The target is a YopX protein domain-containing protein from the Terrabacteria group, and the sequence shown may be just one domain of it. Its binding site combines several strands with nearby loops, and the binder is a 65-residue minibinder.

Target sequence: MATMIKFRAWDKVTSSYRKVLEIEFYPDGELKKVKVAGLQRKGTITPDNLVLEQFTGLKDINGKEIYEGDILEVTIDGAVQADKYLVKHVWDPHVWIEESDGYYAVSKMKVQGNVHENPELLEEDK

Starting binder: QISNRLKVKFKDSSISEELKKKIQQAAYELVKDFKNSDEYAKKIWKEAKKEAPNLSVTIIFIDDQ

Predicted structure:
């Protein structure tokens, strides 16, 4: 975890994810702006126009990197432990690693979507 | 495998090297768990503001793998 610190940014203007290159702070530690990747040139996004989401350090069963904002299905030994589990915090999916830390159990996580592109996945009535 | 490093850039270079090292550590603690940043890191930022009120700190994510 400490050796793999990175972020993605949900760009509210373009409704798409951007790779975060730099984060700049005001003297009081508040977020000032974020520089993001682009094909021809880099862009800068202000806090009102983005949502920062941190890499958890974990990958799902398909090798997809798990970020805050992702919505997961979690199974242990073939049994679904959580359906539509929202990753709210960088440490949230690590609880499933600890619960399957027993010698014979393996947790599996599958990214089903994210809170920005798939908000319908978090609706409770089904 | 390590996929990135962090570089901290200061726009105000008048601060002491000792404080620069403290800010580098505080920046690391801030981004290690951004939503639950360490109270220690926040205290170091307040000290930095007193010494260099126009200080601006940029964290650069370097992919050197």
């Amino acid at each position: 975890m400490a050796t793999m610190i990175k972020f993605r940014a949900w760009d509210k203007v373009t409704s798409s994810y951007r790779k975060v290159l730099e984060i700049e702070f005001y003297p009081d530690g508040e977020l000032k702006k974020v520089k993001v990747a682009g094909l021809q040139r880099k862009g800068t996004i202000t806090p009102d126009n983005l949502v920062l989401e941190q890499f958890t350090g974990l990958k799902d069963i398909n090798g997809k990197e798990i970020y805050e904002g992702d919505i997961l299905e979690v199974t242990i030994d073939g049994a679904v432990q959580a359906d539509k589990y929202l990753v709210k915090h960088v440490w949230d999916p690590h609880v499933w690693i600890e619960e399957s830390d027993g010698y014979y159990a393996v947790s599996k996580m599958k990214v089903q979507g994210n809170v920005h592109e798939n908000p319908e996945l978090l609706e409770e009535d089904k | 495998q390590i996929s990135n490093r962090l570089k901290v850039k200061f726009k105000d270079s008048s601060i002491s090297e000792e404080l620069k090292k403290k800010i580098q550590q505080a920046a690391y603690e801030l981004v290690k768990d951004f939503k639950n940043s360490d109270e220690y890191a926040k205290k170091i930022w307040k000290e930095a503001k007193k010494e260099a009120p126009n200080l601006s700190v940029t964290i650069i994510f370097i992919d050197d793998q």

The site includes the target strand from Leu21 to Phe25, the nonpolar Ile5, Phe7 and Leu52, and the polar Gln54, Glu68 and His89. Every structure and binding effect described here is computed rather than measured. Each variant mutates the current lead, the best binder so far, and its mutations carry forward only if it takes the lead.

With S56Q, the binder is predicted to perform like the starting design. Ser56, on the binder's second strand, hydrogen-bonds to target Glu24, whereas the longer glutamine only grazes target Glu24, Phe25 and Lys32. That hydrogen bond therefore seems dispensable.

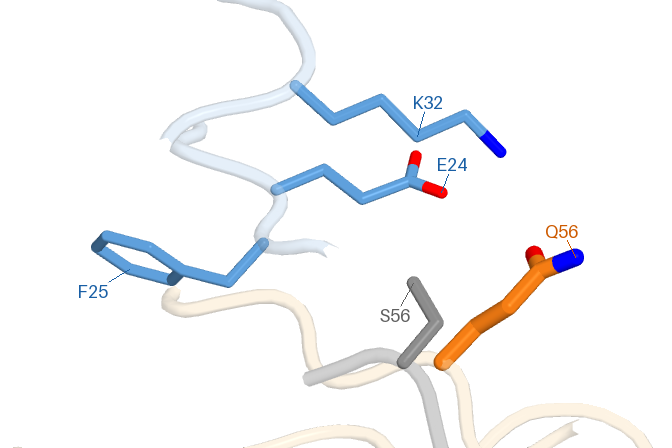
S56Q is shown with the old side chain in gray, the new one in orange, and target Glu24, Phe25 and Lys32 in blue. In every panel, a dashed line is a polar contact in that particular model; the text counts only contacts that most of the models share.

Upon I2S, L6F and F61Y, the complex is expected to form less readily. Binder Ile2 and Leu6 scarcely reach the target, but Phe61 rests against target Ile5, Phe7, Val20 and Ile23. A hydroxyl may suit that nonpolar patch poorly, though the variant has no reliable bound structure and no mutation is isolated.

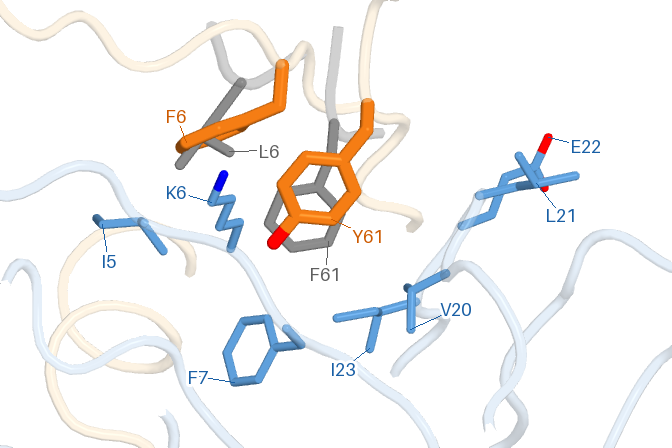
F61Y and L6F appear with target Ile5, Phe7, Val20 and Ile23.

For V31I, D33E and V57R, predicted binding moves sharply downward. In the current lead, Val31 contacts target Ile5 and Phe7, Asp33 hydrogen-bonds to target His89, and Val57 pairs its backbone with target Phe25. The variant cannot be placed confidently, and any of the three could be responsible.

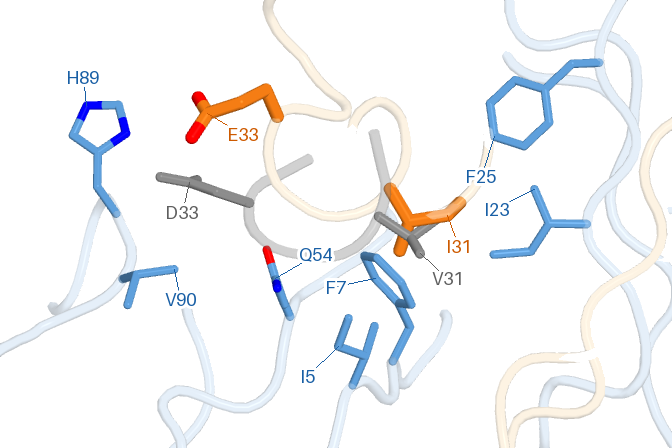
V31I and D33E are shown with target Ile5, Phe7, Gln54 and His89.

With L6W, K11R and W45N, modelled engagement with the target fades greatly. Binder Lys11 forms a salt bridge with target Glu24, and Trp45, on the second helix, lies against target Phe25 and Gly29. Arginine keeps the charge while asparagine gives up a broad aromatic surface, but without a dependable pose the cause stays open.

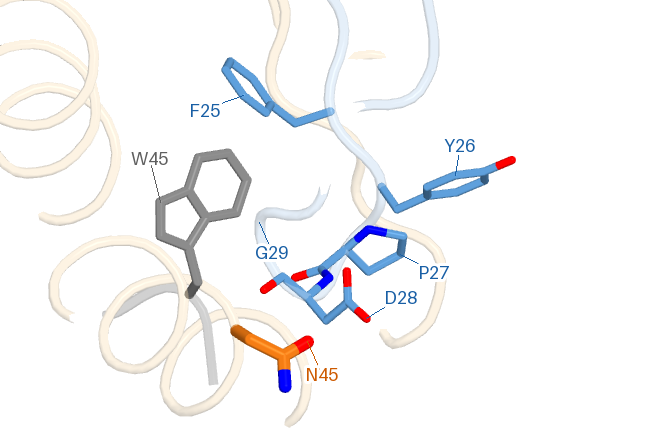
W45N is laid onto the current lead's pose beside target residues Phe25 to Gly29.

For V31S, the model expects binding to fall steeply. Val31 reaches from the binder's first helix to target Ile5 and Phe7, and with serine no convincing complex emerges. This single mutation suggests that the patch needs a nonpolar partner, which a small polar side chain cannot supply.

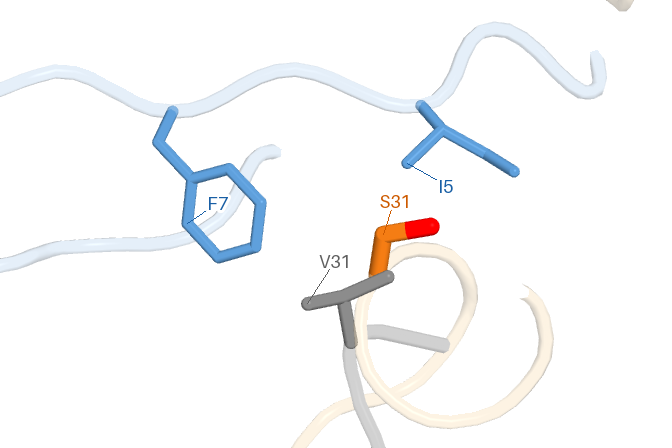
V31S is shown beside target Ile5 and Phe7.

In this model, P53Y appears to leave the binder far worse at binding the target. Binder Pro53 only brushes target Pro27, so contacts do not explain why the variant lacks a reliable pose. Proline's rigidity may help shape the loop leading into the second strand.

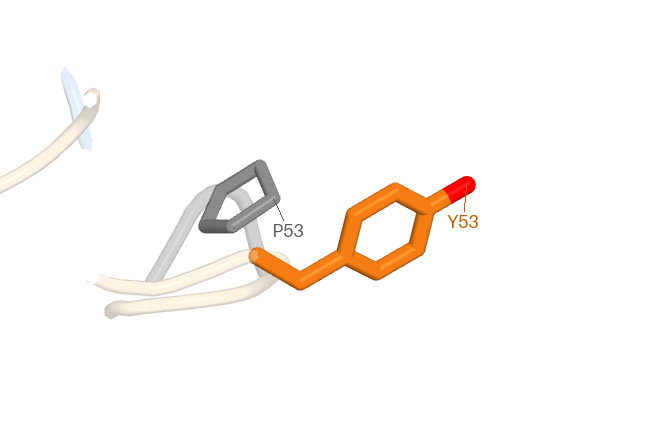
P53Y is laid onto the current lead's pose, with no target residue close enough to draw.

With I60R, the binder is predicted to outperform the current lead. Both side chains lie against target Glu22 from the second strand, but arginine brings a positive charge that plausibly suits this acidic neighbor. Binder Lys9 also gains a salt bridge to that glutamate. Elsewhere, binder Val31 gains contact with target Phe25 as Trp45 loses it, and binder Lys49 reaches target Asp28. This variant becomes the current lead.

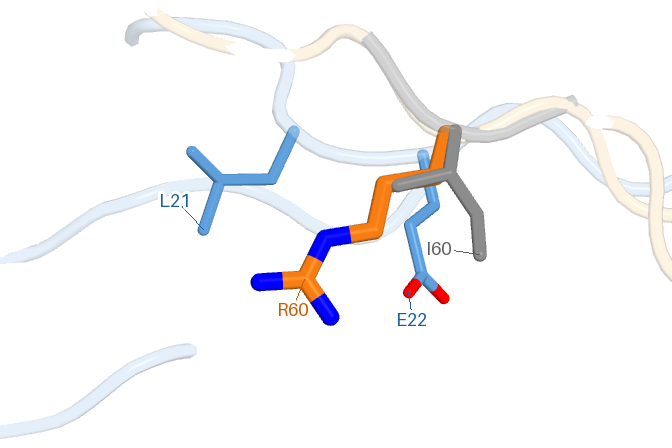
I60R is shown with target Leu21 and Glu22.

Upon N4D, the complex is expected to form about as readily as before. Neither residue holds a steady target contact from this binder loop, which may explain why the added charge is tolerated.

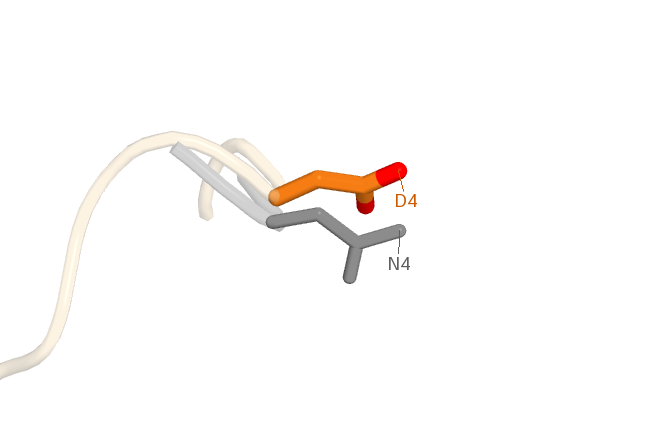
N4D is shown with no target residue close enough to draw.

For K32D, L55F and I59Y, predicted binding heads steeply downward. Binder Lys32 touches target Ile5 and bonds through its backbone to target Gln54, while Leu55 meets target Pro27. Binder Ile59 pairs with the backbone of target Ile23 and leans on target Phe25. Larger aromatics might crowd these spots, but the variant has no trustworthy pose and the effects cannot be separated.

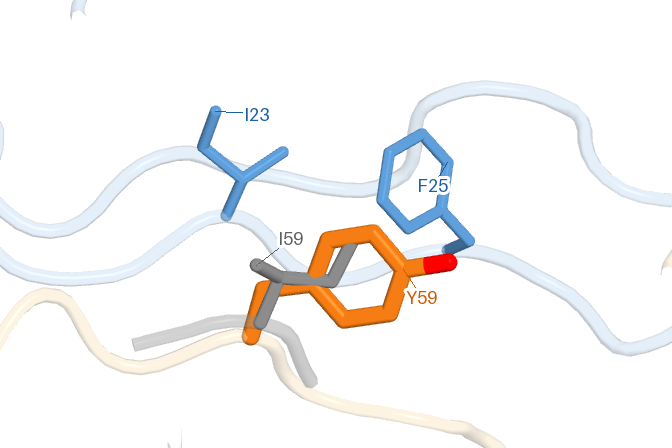
I59Y appears beside target Ile23 and Phe25.

With V31A, K35I and K49I, computed engagement weakens greatly. Alanine trims the binder's nonpolar Val31, and the isoleucines remove charges that pair with target Glu68 and Asp28. No confident complex results. This fits the V31S outcome, although the lost salt bridges may also matter.

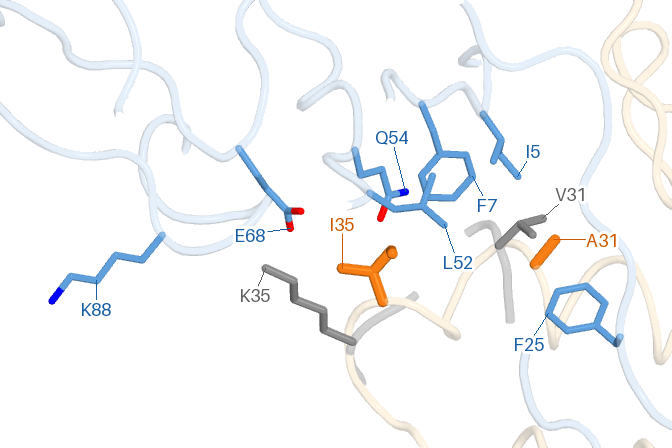
K35I and V31A are shown with target Ile5, Phe7, Phe25 and Glu68.

For D64E, the model expects binding to hold. Neither acid in the binder's tail keeps a steady target contact. Binder Val31 loses target Phe25 and binder Lys49 loses its salt bridge to target Asp28, suggesting that neither contact is essential.

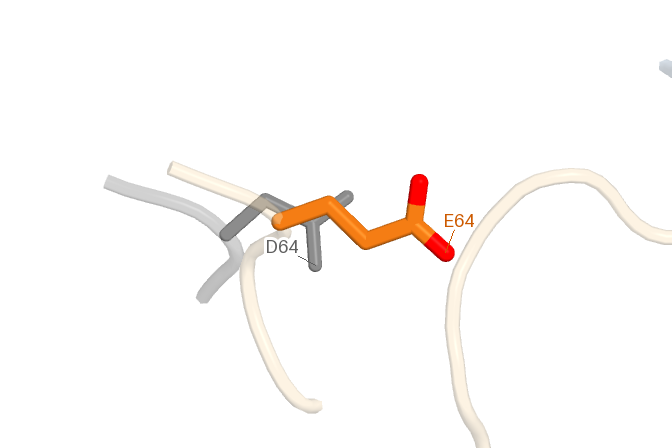
D64E is shown with no target residue within drawing range.

In this model, L30V, F34Y and P53R appear to leave the binder worse at binding. All three keep their contacts: position 30 with target Phe25, position 34 with target Phe7, Phe25 and Leu52, and position 53 faintly with target Pro27. Tyrosine's hydroxyl may be unwelcome among nonpolar neighbors, but contacts also shift elsewhere and no mutation can be singled out.

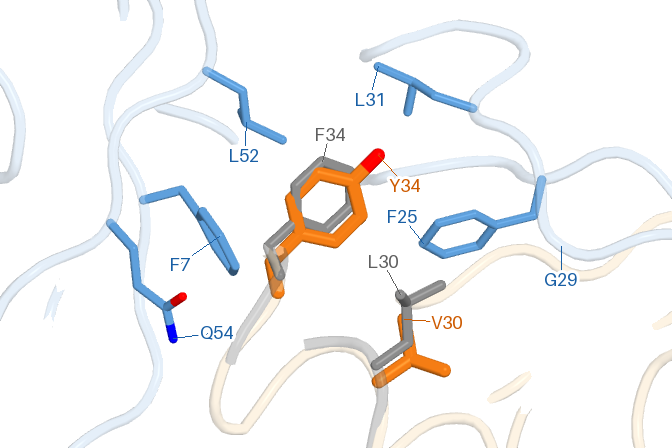
F34Y and L30V appear with target Phe7, Phe25 and Leu52.

With S56T, the binder is predicted to match the current lead. Threonine keeps the hydrogen bond to target Glu24 and, with its extra methyl group, adds packing against target Glu24 and Lys32, to no evident benefit.

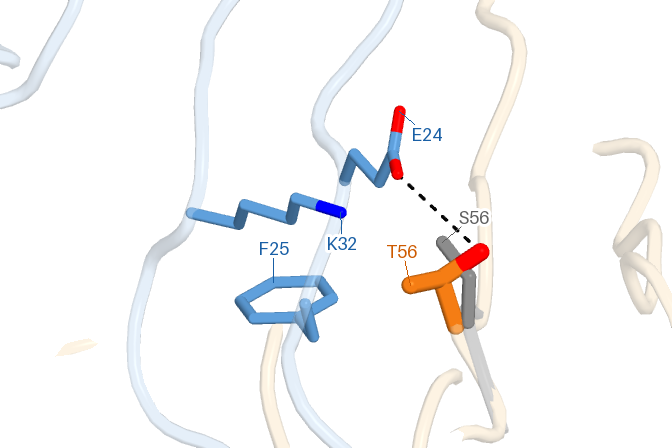
S56T is shown with target Glu24, Phe25 and Lys32.

Upon F61S, the complex is expected to form far less readily. Binder Phe61 nestles among target Ile5, Phe7, Val20 and Ile23 while its backbone pairs with target Leu21. Serine could still make the backbone bond, yet no reliable pose remains, so the ring's hydrophobic packing probably anchors this strand.

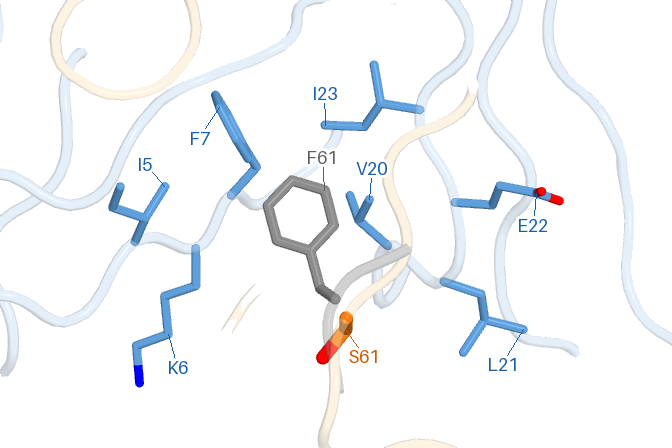
F61S appears with target Ile5, Phe7, Val20, Leu21 and Ile23.

For L30K, predicted binding moves upward. Lysine on the first helix keeps leucine's contact with target Phe25, perhaps using its hydrocarbon stem while its charge stays in water. Binder Phe34 gains target Ile23 and binder Val31 loses target Phe25, though these shifts do not clearly explain the gain. The current lead now carries I60R and L30K.

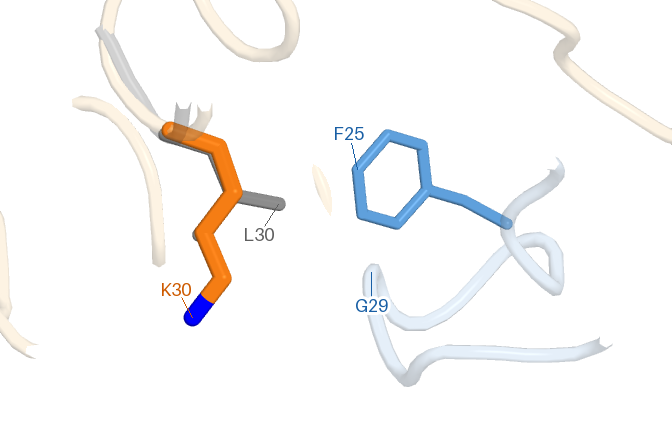
L30K is shown beside target Phe25 and Gly29.

With D64E on this new lead, modelled engagement likely remains steady. As before, neither aspartate nor glutamate makes a lasting contact with the target.

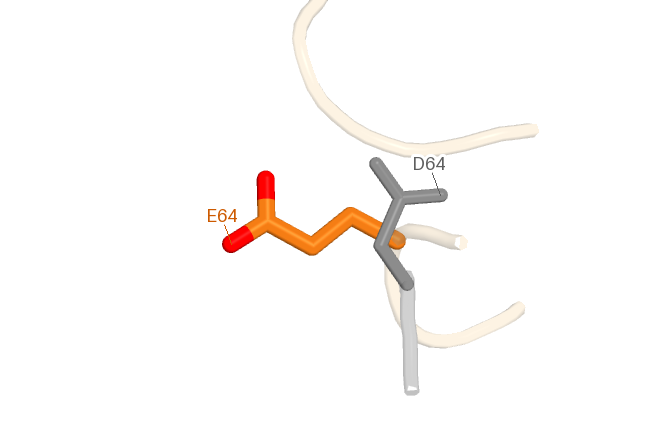
D64E appears with no target residue near enough to draw.

For K49V, S56T and D64E together, the model expects binding to rise. Val49 keeps lysine's packing against target Pro27 and Asp28. Thr56 rests on target Glu24 and hydrogen-bonds to target Lys32 instead. The binder's tail also rearranges: Glu64 now contacts target Lys6 and Lys19, Gln65 bonds to the backbone of target Leu21, and Asp63 loses its salt bridge to target Lys19. S56T and D64E are neutral separately and K49V is untested alone, so credit goes to the combination, which joins the current lead.

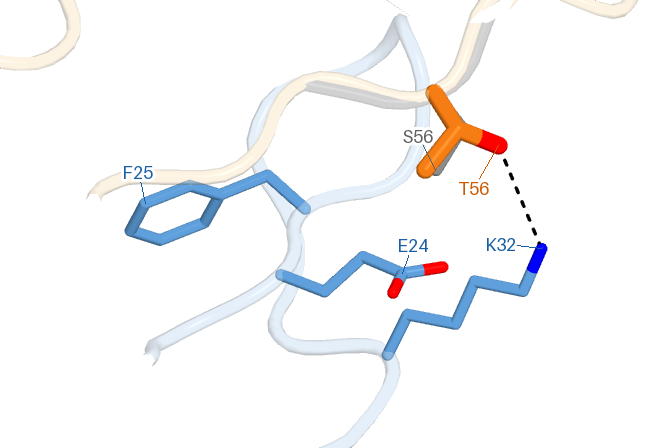
S56T appears with target Glu24, Phe25 and Lys32.

In this model, K32L, K50E and E64D appear to leave the binder much worse at binding. Binder Leu32 keeps the contacts with target Ile5 and Gln54, and position 50 has no steady contact either way. The shorter Asp64 lets go of target Lys6 and Lys19, and binder Gln65 loses its hydrogen bond, although Asp63 regains its salt bridge. The altered tail or the more negative net charge could contribute, but neither is isolated.

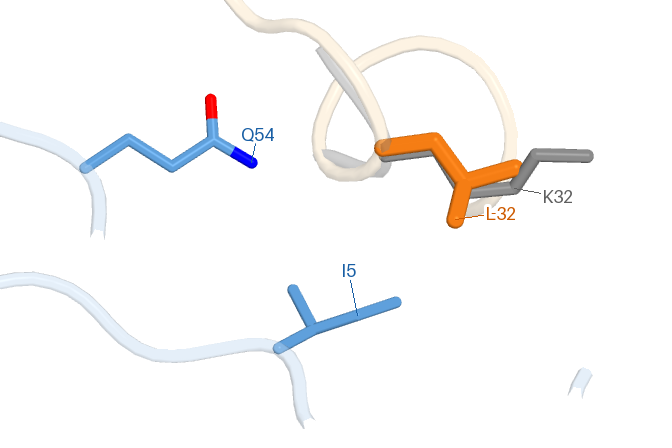
K32L is shown with target Ile5 and Gln54.

The best design overall carries L30K, K49V, S56T, I60R and D64E. It is predicted to bind far better than the start, with a confidently modelled interface.

Final binder: QISNRLKVKFKDSSISEELKKKIQQAAYEKVKDFKNSDEYAKKIWKEAVKEAPNLTVTIRFIDEQ

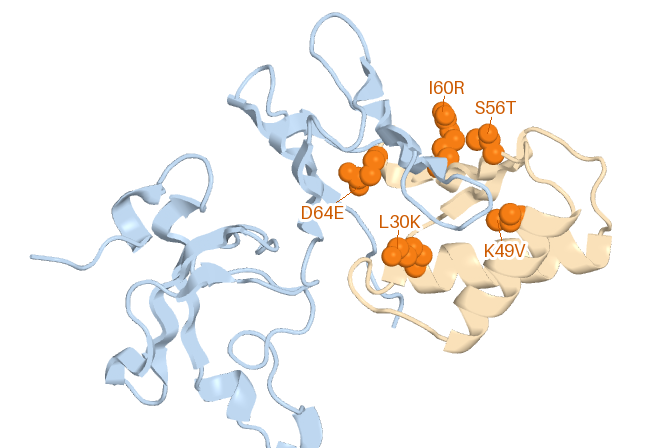
The whole final complex shows the target in pale blue and the binder in pale orange, with side chains that differ from the start as orange spheres.

The predictions favor a binder whose strand pairs through the backbones of Val57, Ile59 and Phe61 with target Phe25, Ile23 and Leu21. Nonpolar binder side chains should cover the patch around target Ile5, Phe7 and Ile23: valine at 31 and phenylalanine at 61 have the clearest support, with weaker evidence for phenylalanine at 34. Binder Asp33 and Lys35 supply polar contacts to target His89 and Glu68, though neither is tested alone.

Around that core, the predictions favor arginine at binder position 60 beside target Glu22, lysine at 30 against target Phe25, and the binder's Val49, Thr56 and Glu64 as a set. Binder positions 4 and 56 tolerate the polar mutations tried. The predictions argue against serine at 31 or 61 and against tyrosine in place of Pro53, even though that proline hardly meets the target.